# Designing a minibinder against a Chlorobium RelE/ParE family toxin

The target is a type II toxin-antitoxin system RelE/ParE family toxin from Chlorobium.

Target sequence: MKYRIVSLAAEDLAGAVNYYEAQRAGLGSDFLDEFEASLDRICQCPDAWREVSHNHRRHLFRRFPYAVLYYNDGNEIIVSGVMNLRMDPEKQRQRIERM

Starting binder: DKEPNYPESVTNDNFDESMEMFESLDLDKVYEKYKDNPDLLKMLKLLIRLLKAAGKRRVRKIILLDQIFYVLRKLQEDYRKAQQ

The predicted pose of the binder on its target:
């Protein structure tokens, strides 16, 4: 299945990659490995992962406190966010509402 | 100004064209033009380094190039605002 990353998700991802690479050389690449693994699972089975609002779902990373936010627009998977799960729950909810 | 119109997203379908556009950029000129935004330039330089290190990993390159063009568009936007 095809996917597209929207600008807000690209911002999330670039920020996380930069943050983790600054913590230790190679952690940014490890974060990208997790993102690629999540994309692969989402594209293989788009409806298998937890629904967070109508038609919007999340897929959890294993090594990092992050989740991919996505939906299927009928043609492709839209990656709408790469959300930090340690942020305030109200901010997480607001992020999902803006999807 | 004659600023490039960077793609809003990089996908498997537009990757080859997007990479050609990226490879055509004069990065020294980009770094000089946006030198007053060092945080975004540092992020850009990191992403480019990771792109060059990606080898034959096409999906990795698509993702990194998408992020690079996002940062380039952000640099353009911040520059325009500073001109106001």
């Amino acid at each position: 299945m095809k996917y597209r990353i929207v600008s807000l998700a690209a911002e999330d991802l670039a920020g996380a990659v930069n943050y983790y690479e600054a913590q230790r050389a190679g952690l940014g690449s490890d974060f990208l490995d997790e993102f690629e693994a999540s994309l692969d699972r989402i594209c293989q089975c788009p409806d298998a992962w937890r629904e967070v609002s109508h038609n919007h779902r999340r897929h959890l990373f294993r090594r990092f406190p992050y989740a991919v936010l996505y939906y299927n627009d009928g043609n492709e998977i839209i990656v709408s966010g790469v959300m930090n799960l340690r942020m305030d729950p109200e901010k997480q909810r607001q992020r999902i509402e803006r999807m | 100004d004659k600023e490039p119109n960077y793609p809003e997203s990089v996908t498997n379908d537009n990757f080859d064209e997007s990479m050609e556009m990226f490879e055509s950029l004069d990065l020294d000129k980009v770094y000089e033009k946006y030198k007053d935004n060092p945080d975004l330039l540092k992020m850009l330089k990191l992403l480019i380094r990771l792109l060059k290190a990606a080898g034959k990993r096409r999906v990795r390159k698509i993702i990194l190039l998408d992020q690079i063009f996002y940062v380039l568009r952000k640099l353009q936007e911040d520059y325009r605002k500073a001109q106001q």

All structures and outcomes here were computed, with each effect judged by comparing predicted interfaces rather than by experiment.

## 1. Leu50 to Lys

Leu50, in the binder's third helix, only grazed target Val17, Ser29 and Leu32. With Lys there, predicted affinity fell far below that of the starting design, the current lead. The mutant had no reliable binding pose, perhaps because a charge was poorly tolerated beside the hydrophobic Val17 and Leu32.

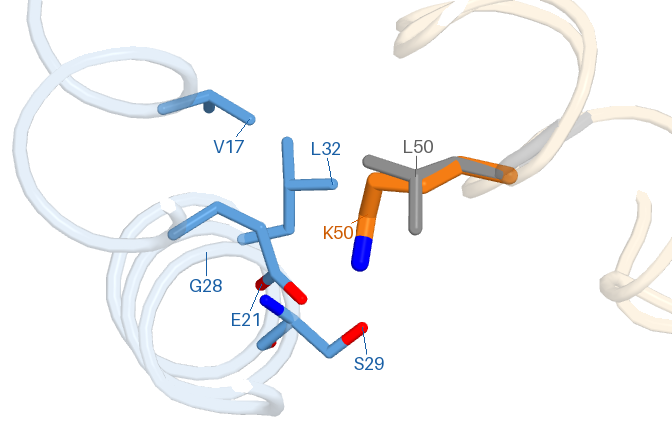
Leu50 to Lys, overlaid on the earlier pose near Val17, Ser29 and Leu32, with the old side chain gray, the new one orange and target residues blue. Each close-up shows one of several predicted models, with close polar atoms joined by dashes; only those that persist from model to model count as bonds in the text.

## 2. Leu50 to Ile

This substitution swapped the same lightly touching leucine for its isomer. Predicted binding weakened sharply, and again no dependable pose emerged. Hydrophobicity alone was apparently not enough: Ile branches next to the backbone, which may have fitted this helical site badly.

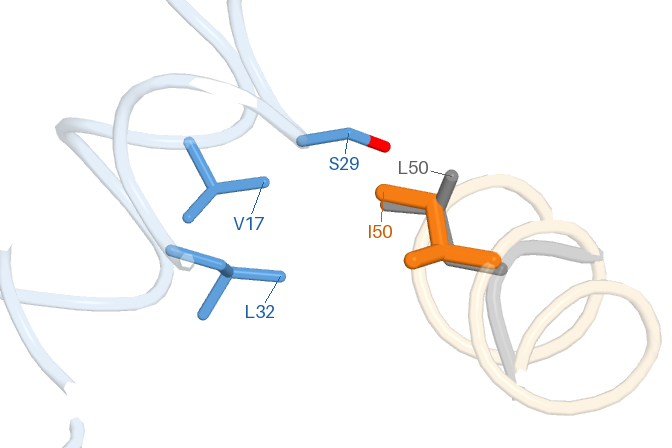
Leu50 to Ile, with target Val17, Ser29 and Leu32.

## 3. Gln67 to Tyr

Gln67, in the binder's fourth helix, lay against target Leu13 and Ala14 and hydrogen-bonded to the Ala14 backbone. With Tyr in place, the binder was expected to bind much worse. It could not be placed with confidence. A rigid ring probably could not reproduce the slim amide's approach to the target backbone.

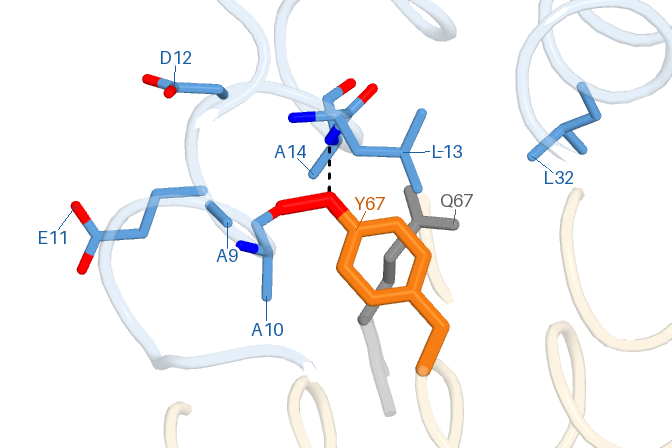
Gln67 to Tyr, with target residues including Ala10, Leu13 and Ala14.

## 4. Glu8 to Asp

Binder Glu8 sat in a loop and just brushed target Ser7. The Asp mutant's predicted affinity roughly matched the current lead's, and it was not kept.

Asp8 brushed target Ile5 and Ser7, and binder Ser9 gained a hydrogen bond to the Ile5 backbone. Meanwhile, binder Thr11 left target Arg4, and binder Arg57 lost its salt bridges to target Asp33 and Glu36. The gains and losses may have cancelled.

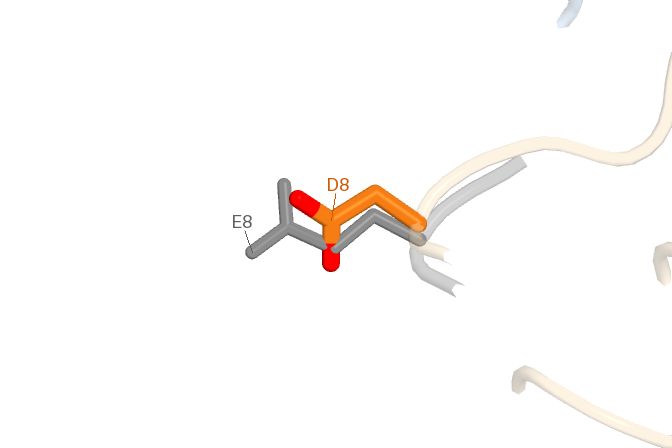
Glu8 to Asp, with no target residue close enough to draw.

## 5. Ala53 to Lys

Ala53, in the binder's third helix, had no consistent contact with the target. On changing it to Lys, predicted binding improved greatly, and this mutant became the current lead.

Lys53 made no consistent contact either. The Ser9 hydrogen bond to target Ile5 appeared, but it had also appeared in mutant 4 without net benefit, so the contacts did not explain the gain. A longer-range attraction to the acidic target surface around Asp33 and Glu36 is one possibility.

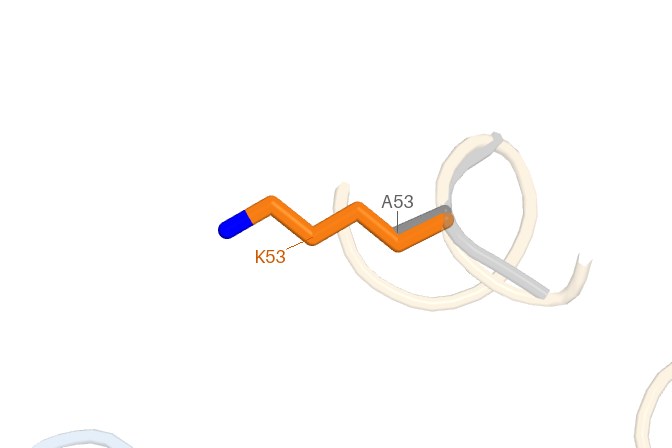
Ala53 to Lys, with no target residue within drawing range.

## 6. Gln67 to Phe

Binder Gln67, still against target Leu13 and Ala14, was next replaced with Phe. The model suggested much poorer binding than the current lead, and gave no trustworthy pose. Together with the Tyr result, this pointed to ring bulk, loss of the backbone hydrogen bond, or both.

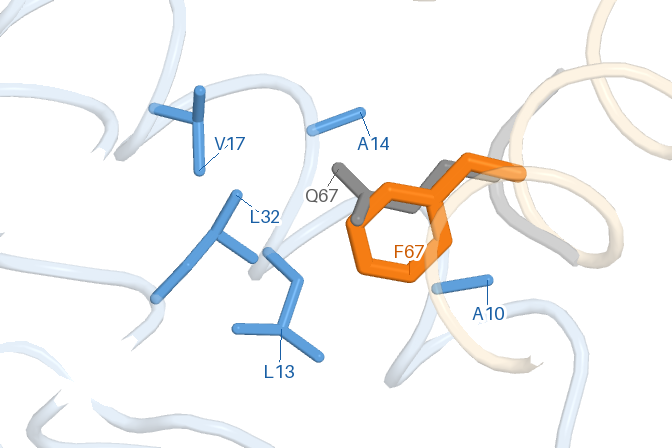
Gln67 to Phe, with target Ala10, Leu13, Ala14, Val17 and Leu32.

## 7. Glu8 to Lys

In the current lead, binder Glu8 lightly touched target Ile5 and Ser7. Reversing its charge with Lys caused a large drop in predicted affinity. Lys8 grazed only Ser7, and the neighboring Ser9 lost its hydrogen bond to Ile5. Since Asp had been tolerated, this loop may prefer a negative charge, plausibly because it runs past target Arg4.

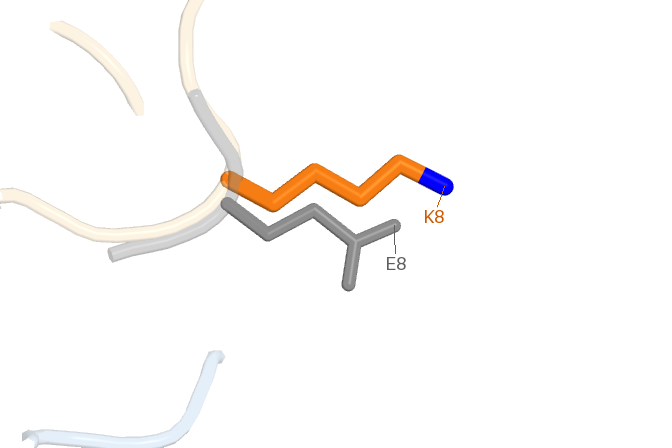
Leu-free of nearby drawn target residues, this close-up shows Glu8 to Lys.

## 8. Leu64 to Phe

Leu64, in the binder's fourth helix, rested on target Leu32. With Phe, computed binding was far weaker and the pose became uncertain. The leucine pairing probably left too little room for a broad, flat ring.

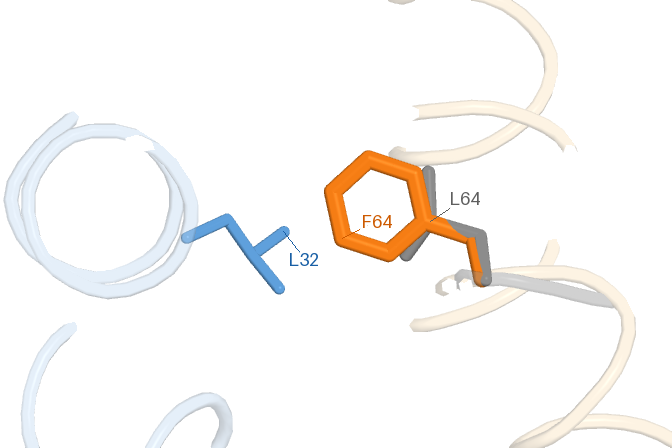
Leu64 to Phe, overlaid on the earlier pose beside target Leu32.

## 9. Ile62 to Val

Binder Ile62, in the same helix, made marginal contact with target Tyr3. Trimmed to Val, the binder was predicted to bind worse. Val62 still grazed Tyr3, but the Ser9 hydrogen bond to Ile5 disappeared. The extra carbon of Ile may have helped seat the binder along this target strand.

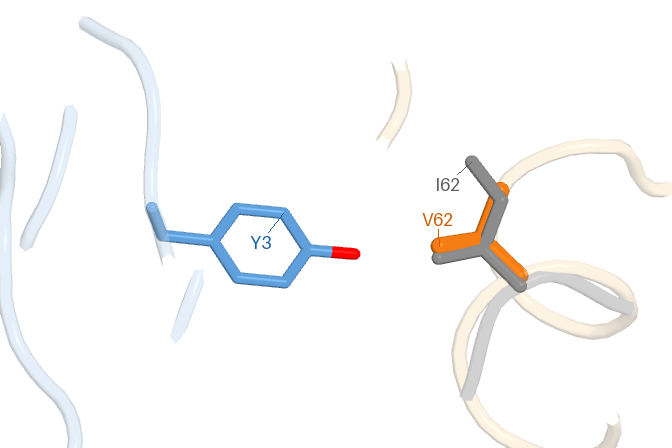
Ile62 to Val, with target Tyr3.

## 10. Arg60 to Glu

Arg60, in the binder's fourth helix, leaned on target Leu32 and Glu36 and formed salt bridges with Asp33 and Glu36. The Glu mutant's predicted affinity was far below the current lead's, and no convincing complex formed. Putting a carboxylate opposite these acids most likely turned attraction into repulsion.

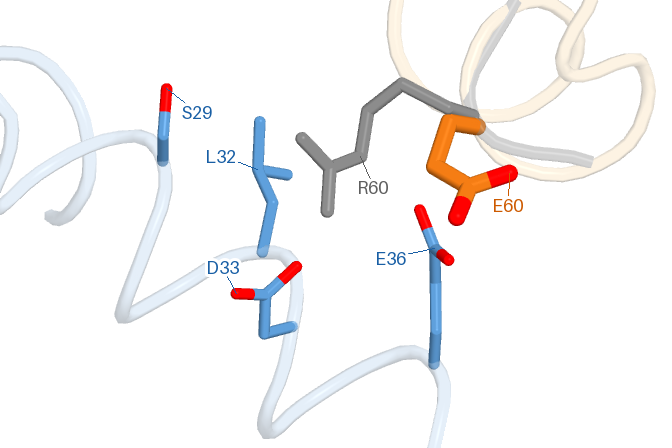
Arg60 to Glu, overlaid on the earlier pose with target Ser29, Leu32, Asp33 and Glu36.

## 11. Leu50 to Tyr

Binder Leu50, with its faint contacts to target Val17, Ser29 and Leu32, was changed to Tyr. Predicted binding weakened.

Yet Tyr50 nestled against all those residues plus target Glu21 and Gly28, hydrogen-bonding to Glu21 and the Ser29 backbone. Binder Asp13 also gained a salt bridge to target Lys2. These contacts did not account for the decline, though accommodating the ring may have carried a cost.

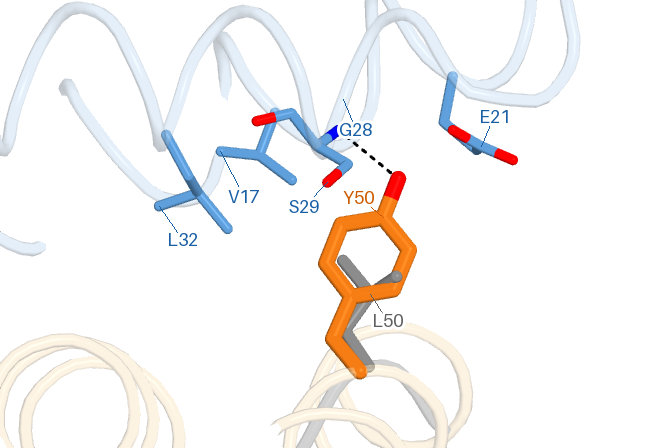
Leu50 to Tyr, with target Val17, Glu21, Gly28, Ser29 and Leu32.

## 12. Leu47 to Tyr

Leu47, in the binder's third helix, skimmed target Ala14 and Val17. With Tyr in place, the binder was expected to bind much worse.

Tyr47 pressed on Val17, and the surrounding contacts shifted. Binder Ile63 reached target Leu39, Gln67 hydrogen-bonded to the target's Ala10 backbone, and Tyr70 met target Ala14. However, binder Leu46 lost target Asn18, and both Arg60 and Leu64 came away from target Leu32. The ring may have acted as a wedge, tilting the binder.

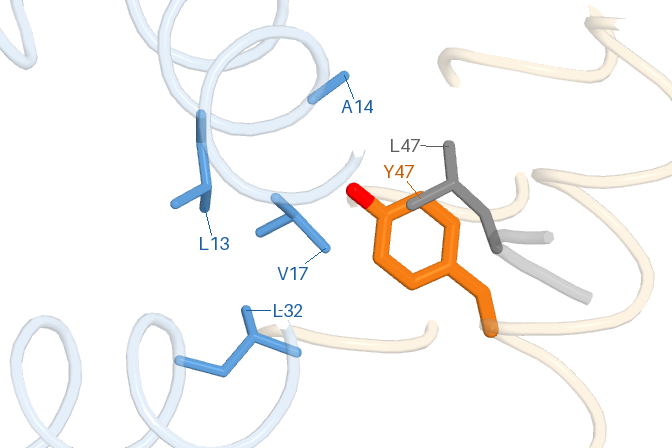
Leu47 to Tyr, with target Leu13, Ala14, Val17 and Leu32.

## 13. Arg73 to Gln

Arg73, further along the binder's fourth helix, hydrogen-bonded to target Ser7. Substituting Gln lowered predicted affinity substantially. Gln73 kept no stable contact with the target, suggesting that the position needed arginine's reach and perhaps its charge.

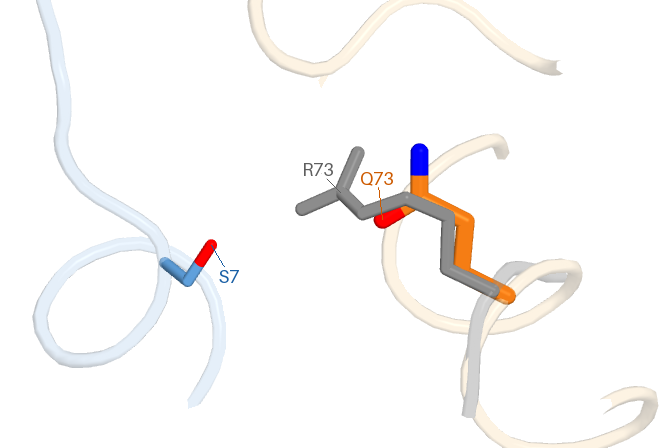
Arg73 to Gln, with target Ser7.

## 14. Leu64 to Tyr

Binder Leu64, the partner of target Leu32, was replaced with Tyr. Modelled binding was far weaker than the current lead's, with no reliable pose. As with Phe, the ring was the likely obstacle, and a hydroxyl offered no rescue.

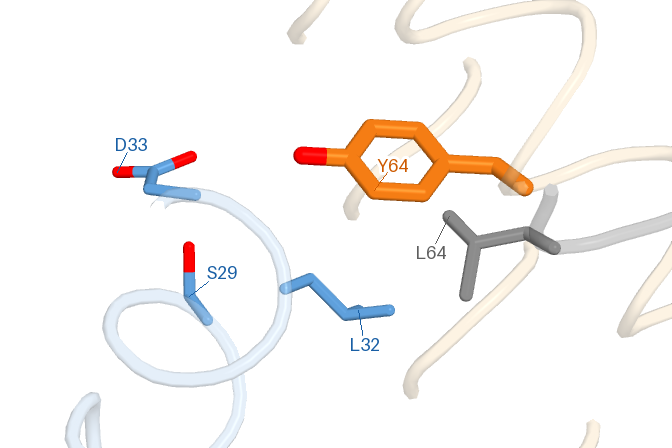
Leu64 to Tyr, with target Ser29, Leu32 and Asp33.

## 15. Leu50 to Met

Binder Leu50, still only brushing target Val17, Ser29 and Leu32, was changed to Met. This mutant was predicted to bind better and became the current lead, retaining Lys53.

Met50 settled against Val17 and Ser29, and binder Arg60 gained a hydrogen bond to Ser29. Being flexible, unbranched and uncharged, Met could probably fill the space without the charge of Lys, the branching of Ile or the bulk of Tyr.

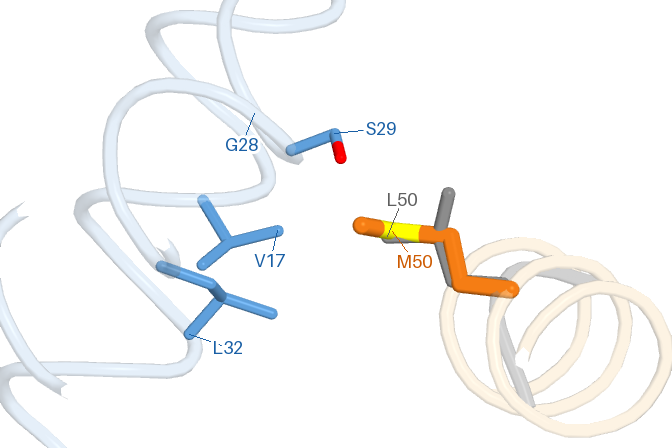
Leu50 to Met, with target Val17, Gly28, Ser29 and Leu32.

## 16. Leu64 to Phe

Binder Leu64, resting on target Leu32, was again changed to Phe, now alongside Met50. Predicted affinity fell steeply relative to the current lead, and the pose was once more unresolved. Met50 had apparently made no extra room for a ring.

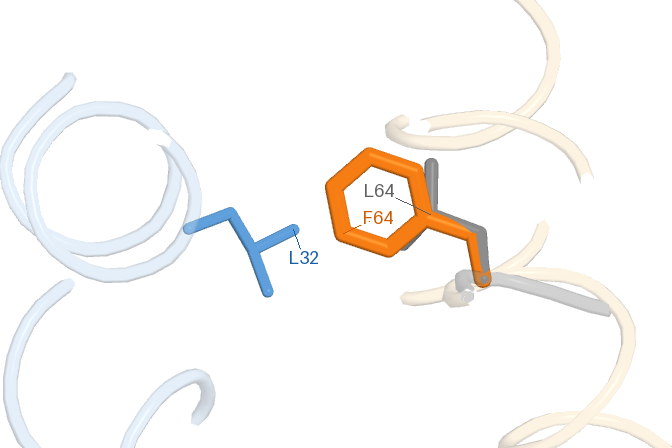
Leu64 to Phe, overlaid on the earlier pose next to target Leu32.

## 17. Ile63 to Val

Ile63, in the binder's fourth helix, sat against target Phe35 and Glu36. With Val, predicted binding was essentially unchanged, and the current lead stayed. Val63 held on to Phe35 but not Glu36, suggesting that the hydrophobic contact with Phe35 mattered more.

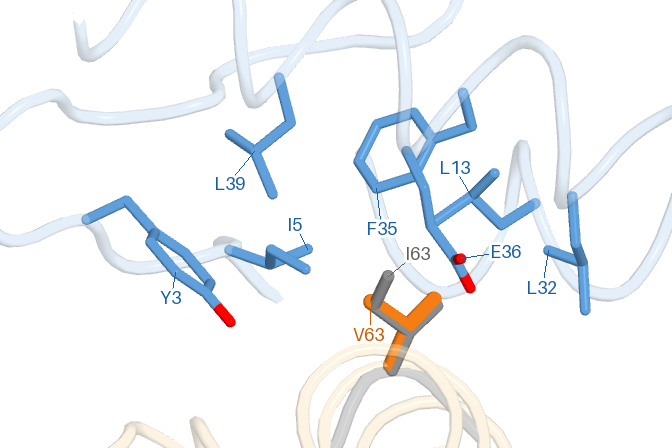
Ile63 to Val, with target residues including Phe35, Glu36 and Leu39.

## 18. Met43 to Asp

Met43, in the binder's third helix, covered target Ala14 and Asn18. With Asp in place, the binder was expected to bind far worse.

Asp43 touched only Asn18. Binder Ser9 and Arg60 lost their hydrogen bonds to target Ile5 and Ser29, respectively, and binder Thr11 left target Arg4. A short, charged side chain was probably a poor cover for Ala14, and the disturbance seemed to spread across the interface.

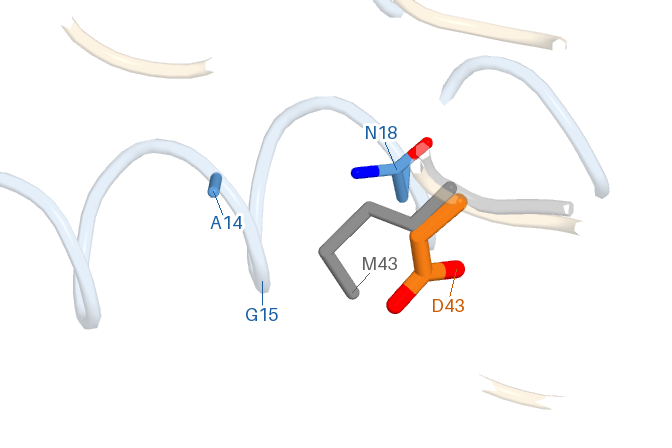
Met43 to Asp, with target Ala14, Gly15 and Asn18.

## 19. Asp66 to Asn

Asp66, in the binder's fourth helix, lay against target Ile5. Changing it to Asn raised predicted affinity, and the substitution was kept.

Asn66 stayed on Ile5, while binder Leu46 gained packing with target Val17 and binder Ile62 closed in on target Tyr3. A neutral amide of similar shape was probably easier to bury beside Ile5 than a carboxylate.

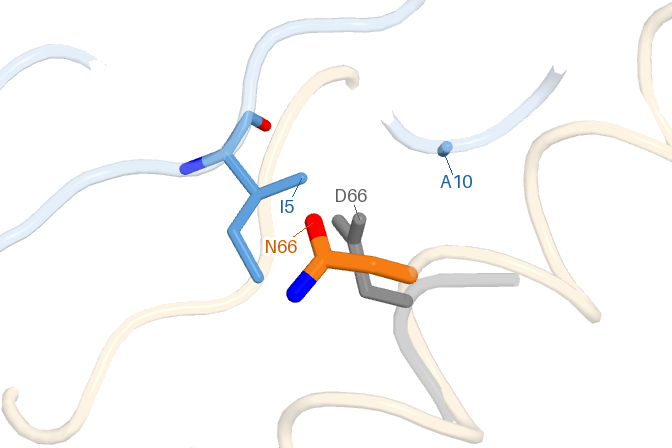
Asp66 to Asn, with target Ile5 and Ala10.

## What this target wants from a binder

The best design combined Ala53 to Lys, Leu50 to Met and Asp66 to Asn. Its interface was confidently modelled, and it was predicted to bind far better than the start.

Final binder: DKEPNYPESVTNDNFDESMEMFESLDLDKVYEKYKDNPDLLKMLKLLIRMLKKAGKRRVRKIILLNQIFYVLRKLQEDYRKAQQ

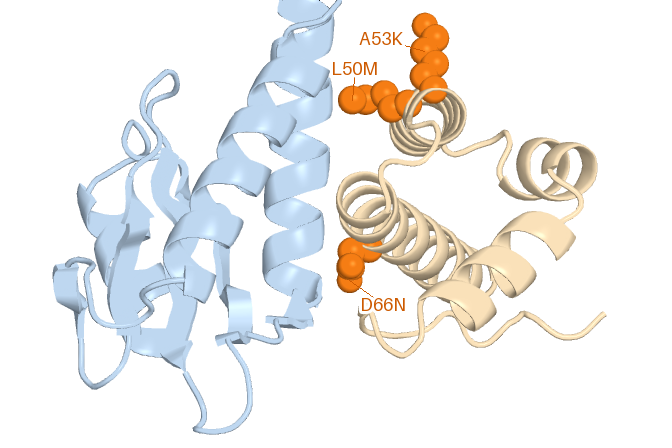
The final complex, with the target pale blue, the binder pale orange and the side chains changed from the start as orange spheres.

The predictions favored nonaromatic hydrophobic side chains against the target's helices: Met43 on Ala14, Met50 on Val17 and Ser29, Leu64 on Leu32, and Ile or Val at binder position 63 on Phe35. Along the target's strand, they preferred Ile62 beside Tyr3 and neutral Asn66 against Ile5.

The favored polar contacts were binder Arg60 with target Asp33 and Glu36, Gln67 with the target's Ala14 backbone, and Arg73 with target Ser7. Lys at binder position 53 and an acid at position 8 were also preferred, despite little direct contact. Binder Ser9, Thr11, Leu46 and Tyr70 lined the interface too, but were never varied.

The predictions argued against aromatic rings at binder positions 47, 50, 64 and 67, Lys or Ile at 50, acids at 43 and 60, and a reversed charge at 8. They consistently favored a good fit over extra bulk, even when a larger side chain made new contacts.